# Side-chain swaps in a minibinder against VAC14

The target is the protein VAC14 homolog from Pentapetalae.

Target sequence: MADALSVIPASVLRTISDKLYEKRKNAAIEVEGIVKQLAAAGDHEKISAVIKLLTMEFTSSPQANHRKGGLIGLAAATVGLTSEAAQHLEQIVPPVINSFSDQDSRVRYSACEALYNIAKVRM

Starting binder sequence: DDDDDDDDEEDEEEEKRIRRQMRRILRQFYENLMRGLESAESSGVSPSTAKALKSIAKQVKEILKKLQ

All structures and binding effects described here were predicted by computer, not measured in a laboratory.

## Trial 1: E14D/I18E

E14D/I18E, in the binder's first helix, came out about level in the prediction with the starting design, which remained the reference (the best design so far). Position 14 had no stable target contact with either side chain. Binder Ile18 had only grazed target Ser105 and Arg108, whereas Glu18 lay against Arg108 and formed a salt bridge with it. Losing the contact between binder Val60 and target Ile97 may have offset that gain.

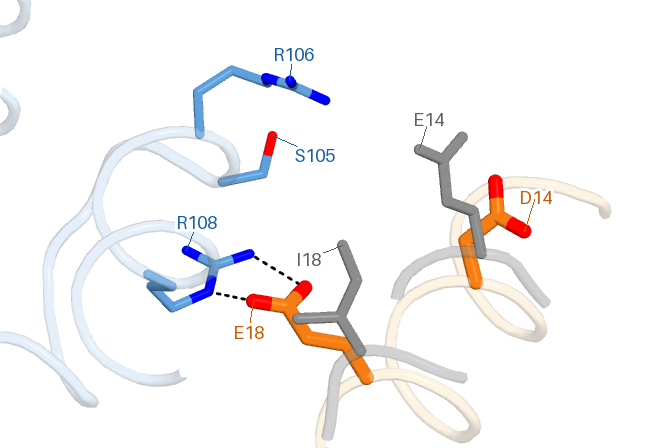
E14D/I18E near target Ser105, Arg106 and Arg108, with old side chains gray, new ones orange and target residues blue. Here and below, any dashes link polar atoms that lie close in one sampled model; only those that persist from model to model count as bonds in the text.

## Trial 2: F29Y/A52P

F29Y/A52P came out behind in the prediction, and the binder could not be placed reliably. Phe29, in its first helix, had nestled among target Val93, Leu115 and Ala119, while Ala52, in its second, had touched target Glu90. Tyrosine adds a polar hydroxyl and proline disrupts helices, so either swap could have been responsible.

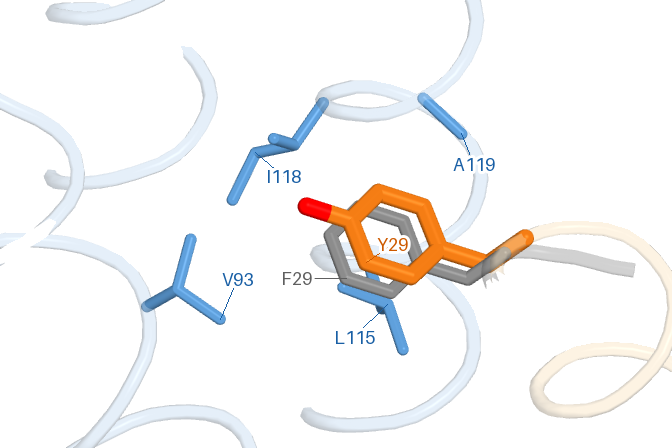
F29Y with target Val93, Leu115, Ile118 and Ala119.

## Trial 3: E14R/L26K

The first-helix pair E14R/L26K also fell behind in the prediction, leaving the binding mode uncertain. Binder Glu14 had no lasting target contact, but Leu26 had rested against target Phe100 and Leu115. A charged lysine on that greasy surface was the likelier problem, though the swaps were not separated.

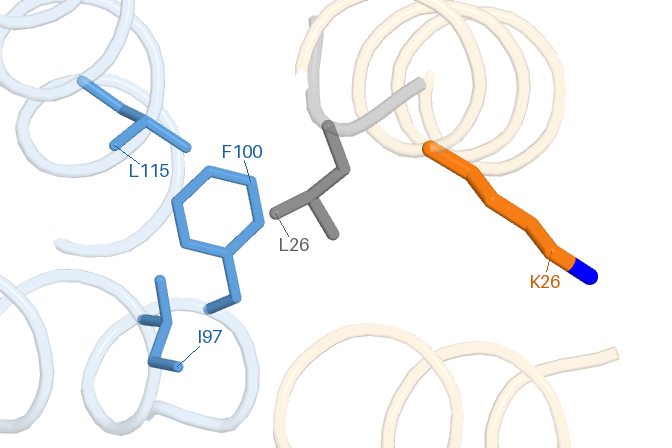
L26K laid onto the earlier design's pose, beside target Ile97, Phe100 and Leu115.

## Trial 4: F29Y

On its own, F29Y came out behind the reference, with no dependable predicted arrangement. A single added hydroxyl was therefore enough to do harm. Target Val93, Leu115 and Ala119 have no side-chain groups that can hydrogen bond with it, so burying it there probably cost its bonds to water without replacing them.

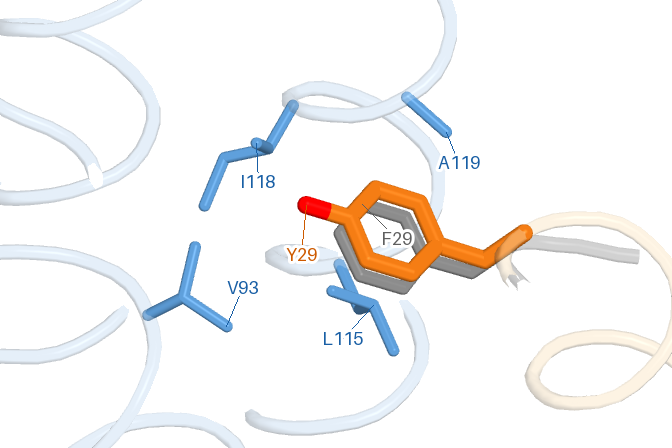
F29Y amid target Val93, Leu115, Ile118 and Ala119.

## Trial 5: L26Y/T49Y

The prediction put L26Y/T49Y behind and did not settle on a position for the binder. Its Leu26 had met target Phe100 and Leu115, and Thr49, in the second helix, had met target Ala86. Both sites received a much bulkier side chain, so crowding at either was plausible.

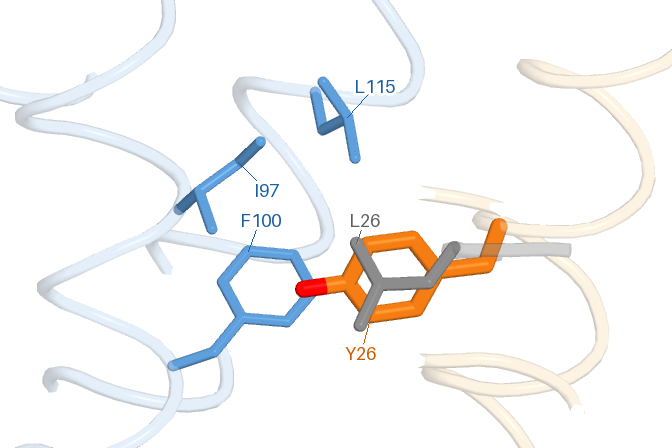
L26Y near target Ile97, Phe100 and Leu115.

## Trial 6: E15Y

E15Y came out behind in the prediction, without a trustworthy model of the complex. Glu15, in the binder's first helix, had formed a salt bridge with target Arg108. Neutral tyrosine cannot supply that charge pairing, which suggested that the acid helped hold the helix in place.

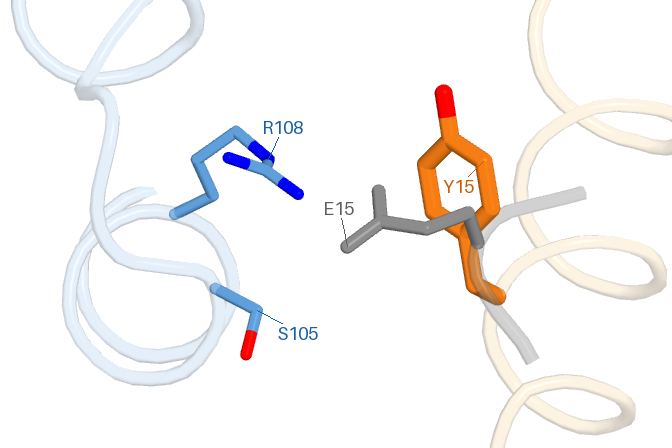
E15Y laid onto the earlier design's pose, near target Ser105 and Arg108.

## Trial 7: I25F/F29Y

With I25F/F29Y, the design came out behind and its predicted placement was unclear. Ile25, one helical turn from binder Phe29, had lain against target Cys112, Leu115 and Tyr116. Since F29Y was harmful alone, this showed only that phenylalanine at position 25 did not rescue it.

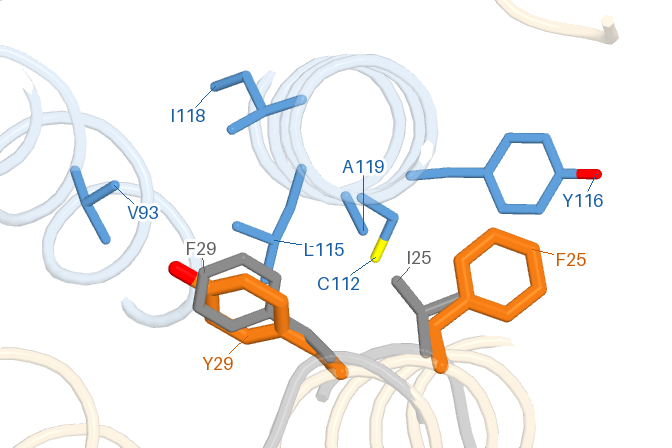
I25F/F29Y laid onto the earlier design's pose, with target Val93, Cys112, Leu115, Tyr116, Ile118 and Ala119.

## Trial 8: I63Q

I63Q came out far ahead in the prediction and became the new reference. Ile63, late in the binder's second helix, had simply leaned on target Ile97. Gln63 kept that contact and added hydrogen bonds to the backbone of Ile97 and to target Ser101. Glutamine probably suited this partly polar spot because its carbon stem could cover a hydrophobic neighbor while its amide reached polar partners. The gain came even though binder Leu26 lost touch with target Leu115.

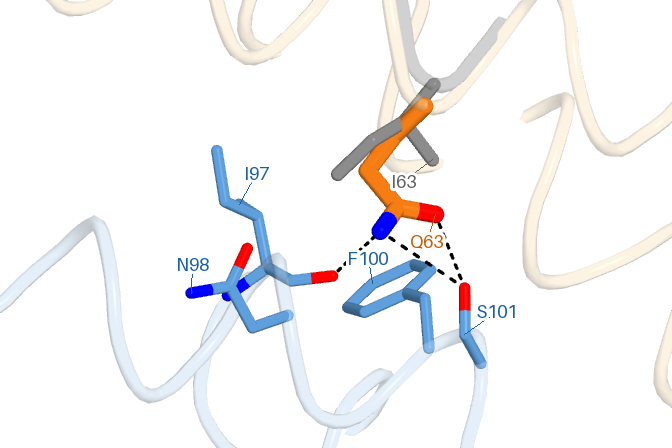
I63Q beside target Ile97, Asn98, Phe100 and Ser101.

## Trial 9: I18Q/I56N

I18Q/I56N finished roughly even in the prediction, so the reference stayed. Where binder Ile18 had only brushed the target, Gln18 lay along Arg108 and hydrogen bonded to it and to the backbone of Ser105. In the second helix, Ile56 had covered target Leu89, Glu90 and Val93, but the polar Asn56 retained only Val93. A gain and a loss may have cancelled, or both may have mattered little.

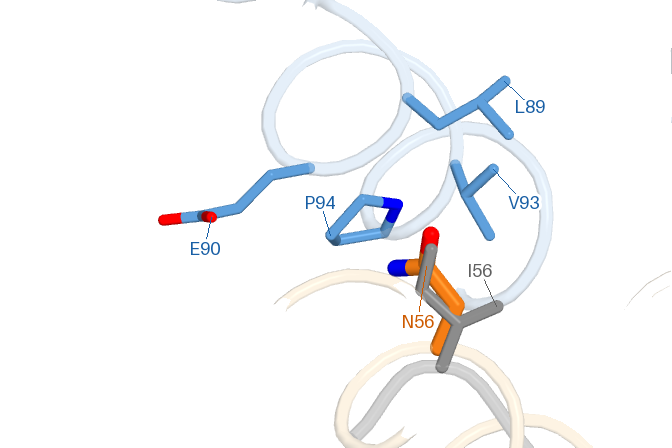
I56N with target Leu89, Glu90, Val93 and Pro94.

## Trial 10: L26Y

Tried alone, L26Y came out far behind in the prediction, and no convincing docked arrangement emerged. In this reference, binder Leu26 sat against target Phe100. Tyrosine's rigid ring and hydroxyl were probably a poor match for a hydrophobic space that accommodated leucine.

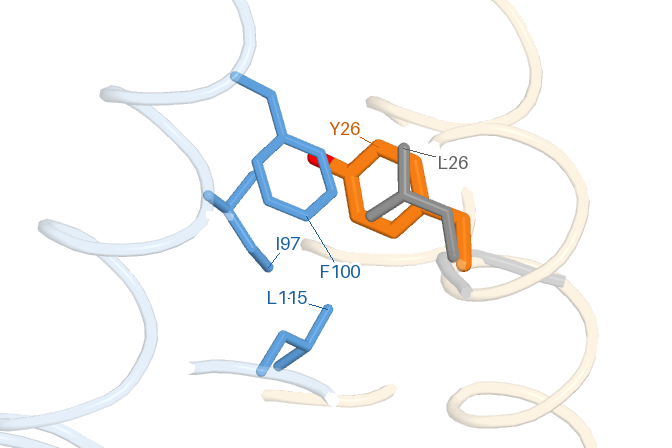
L26Y next to target Ile97, Phe100 and Leu115.

## Trial 11: F29I

F29I left the design behind in the prediction and shifted the binder on the target. Ile29 kept target Leu115 and picked up Tyr116, but gave up Val93 and Ala119. Binder Gln21 and Ile25 gained target Tyr109, and binder Leu26 gained target Cys112. Meanwhile, binder Met22, Ile25 and Ala52 lost target Phe100, Leu115 and Glu90, respectively. Hydrophobicity alone seemed insufficient at position 29: phenylalanine's flat ring probably spanned a patch that the shorter, branched isoleucine could not.

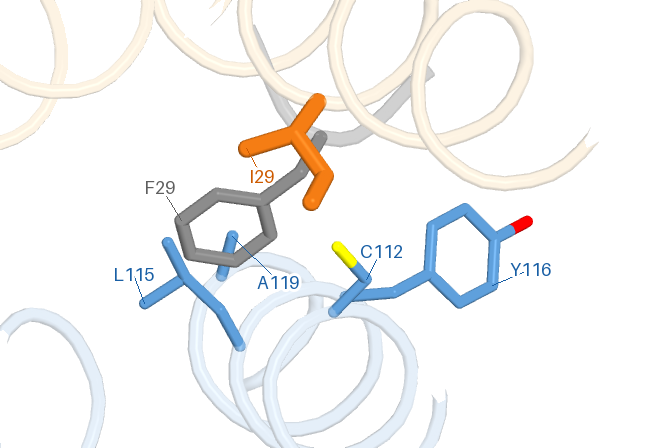
F29I with the old binder laid onto the new pose, near target Cys112, Leu115, Tyr116 and Ala119.

## Trial 12: V60E

V60E came out far behind, and the prediction gave no reliable binding mode. Val60, in the binder's second helix, had made a hydrophobic contact with target Ile97. Glutamate there would press a negative charge against a side chain unable to compensate for it, a likely reason for the drop.

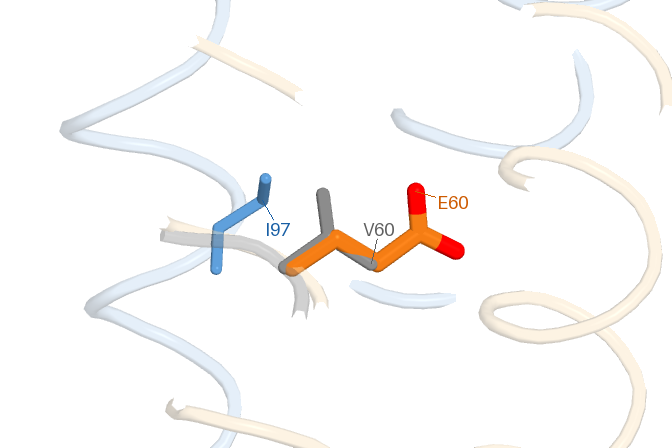
V60E beside target Ile97.

## Trial 13: M22K

The prediction placed M22K far behind and left the binder's position in doubt. Met22, in its first helix, had fitted among target Phe100, Arg108 and Cys112. Lysine is similarly long and flexible, but its positive tip would probably be both partly buried and repelled by Arg108.

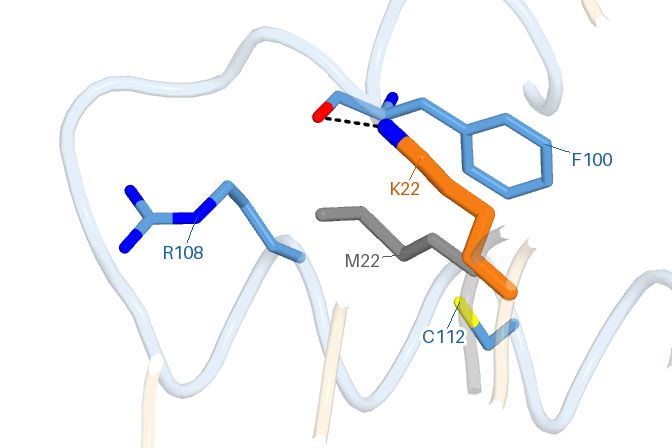
M22K among target Phe100, Arg108 and Cys112.

## Trial 14: L26F

L26F came out far behind in the prediction, with the binder displaced. Phe26 reached target Ile97 and Leu115 in addition to Phe100. Binder Phe29 and Leu53 gained target Ile118 and Ala86, respectively, and binder Asn32 hydrogen bonded to the backbone of target Val121. However, binder Glu15 lost its salt bridge to target Arg108, Met22 also left Arg108, and binder Gln59 left target Pro94. Even without a hydroxyl, a ring at position 26 apparently pushed the binder out of its better fit.

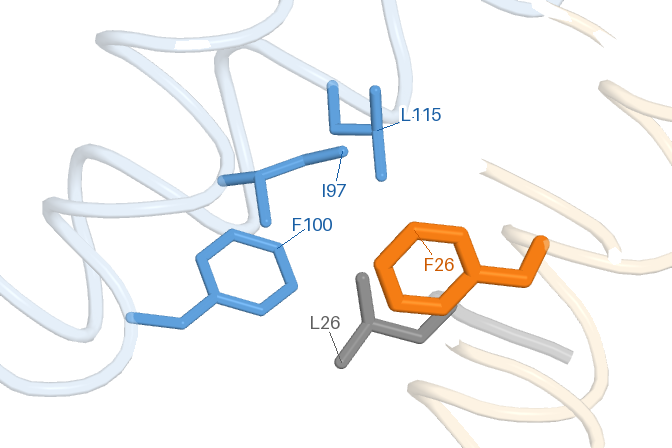
L26F with target Ile97, Phe100 and Leu115.

## Trial 15: D3F/D8A

D3F/D8A came out ahead in the prediction, and both swaps were carried forward alongside I63Q as the new reference. These positions, near the start of the binder's first helix, held no stable target contact before or after, so contacts did not explain the gain. Removing charges from this very acidic stretch may have steadied the helix, but neither swap could be credited individually.

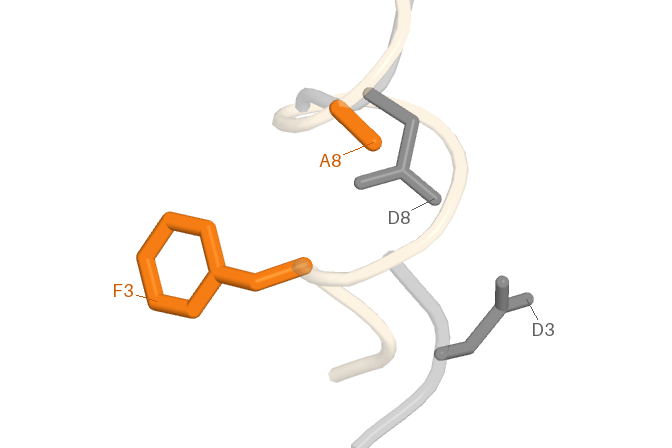
D3F/D8A with the old binder laid onto the new pose and no target residue close enough to be drawn.

## Trial 16: I56L/Q63N

The second-helix pair I56L/Q63N came out far behind in the prediction. Binder Leu56 kept target Leu89 and Val93 and traded Glu90 for Pro94. Asn63 still touched target Ile97 but lacked glutamine's hydrogen bonds to that residue's backbone and to Ser101. Binder Leu26 gained Ile97, while Val60 lost it and Met22 lost target Arg108. Asparagine, one carbon shorter, probably could not reach the polar partners, although I56L may have contributed.

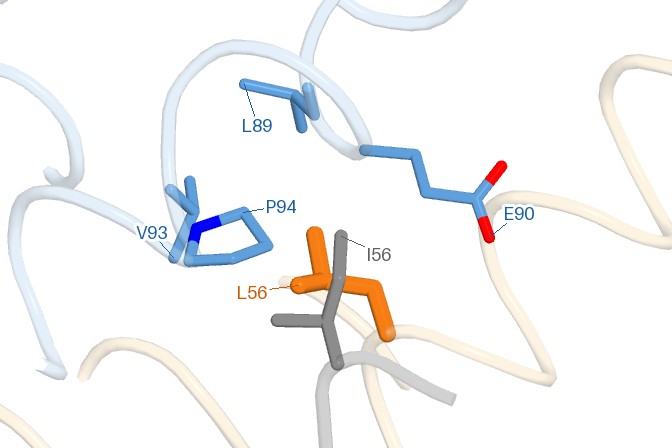
I56L near target Leu89, Glu90, Val93 and Pro94.

## Trial 17: I25V

I25V came out essentially level in the prediction and was not adopted. Like isoleucine, binder Val25 contacted target Cys112, Leu115 and Tyr116. Both side chains are branched and hydrophobic, and isoleucine's extra carbon appeared to add little.

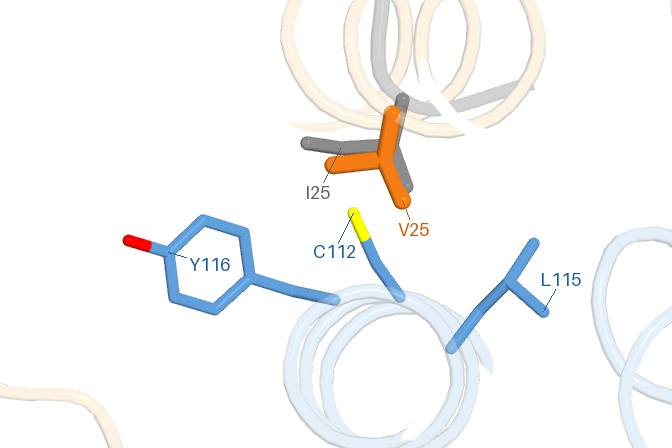
I25V against target Cys112, Leu115 and Tyr116.

## Trial 18: M22W/L26W

M22W/L26W ended far behind in the prediction, with no credible placement on the target. Binder Met22 and Leu26, on neighboring helical turns, had both contacted target Phe100, with Met22 also reaching Arg108 and Cys112. Two tryptophans probably overfilled this space, consistent with the other rings tried at position 26, though their separate effects were unknown.

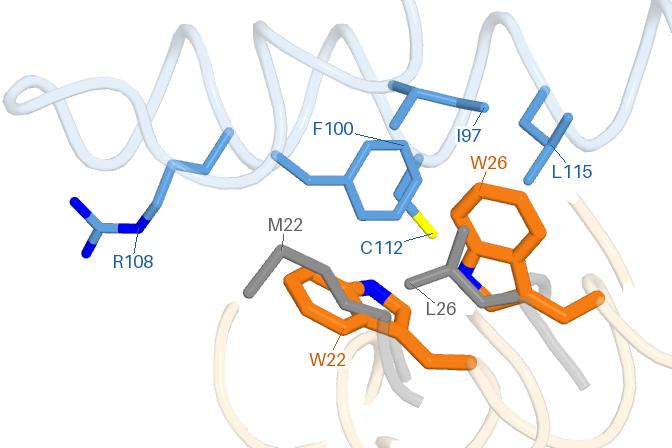
M22W/L26W with target Ile97, Phe100, Arg108, Cys112 and Leu115.

## The final design

The best design overall carried D3F/D8A/I63Q. It came out far ahead of the start in the prediction, with a confidently modelled interface.

Final binder sequence: DDFDDDDAEEDEEEEKRIRRQMRRILRQFYENLMRGLESAESSGVSPSTAKALKSIAKQVKEQLKKLQ

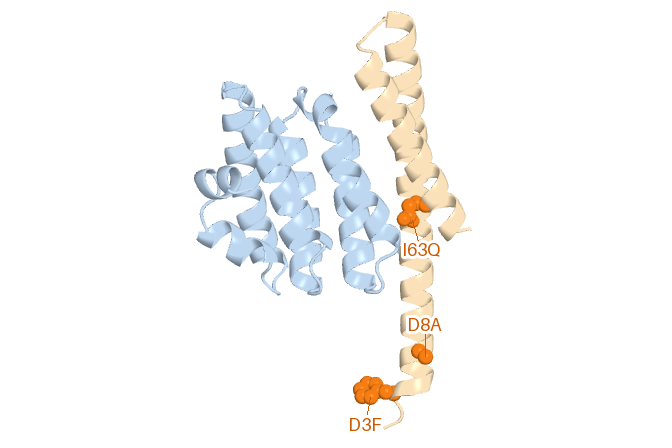
The whole final complex, with the target pale blue, the binder pale orange and side chains that differ from the start as orange spheres.

## What this target wants from a binder

The predictions favored a closely fitted hydrophobic core with specific polar contacts at its edges. In the binder's first helix, that meant Met22 and Leu26 against target Phe100, isoleucine or valine at position 25 against target Cys112, Leu115 and Tyr116, and Phe29 across target Val93, Leu115 and Ala119. In the second helix, Val60 covered target Ile97, and Ile56 covered target Leu89, Glu90 and Val93, although asparagine at 56 was tolerated alongside I18Q.

At the edges, the predictions favored binder Glu15 paired with target Arg108, and above all Gln63, long enough to hydrogen bond with target Ser101 and the Ile97 backbone. Extra polar contacts from binder position 18 brought no net gain in the pairs tried, while D3F/D8A helped from outside the interface.

The predictions disfavored lysine at binder position 22, glutamate at 60, rings at 26, tyrosine at 15, and either tyrosine or isoleucine at 29. A side chain that touched more of the target was not enough if it displaced the rest of the binder.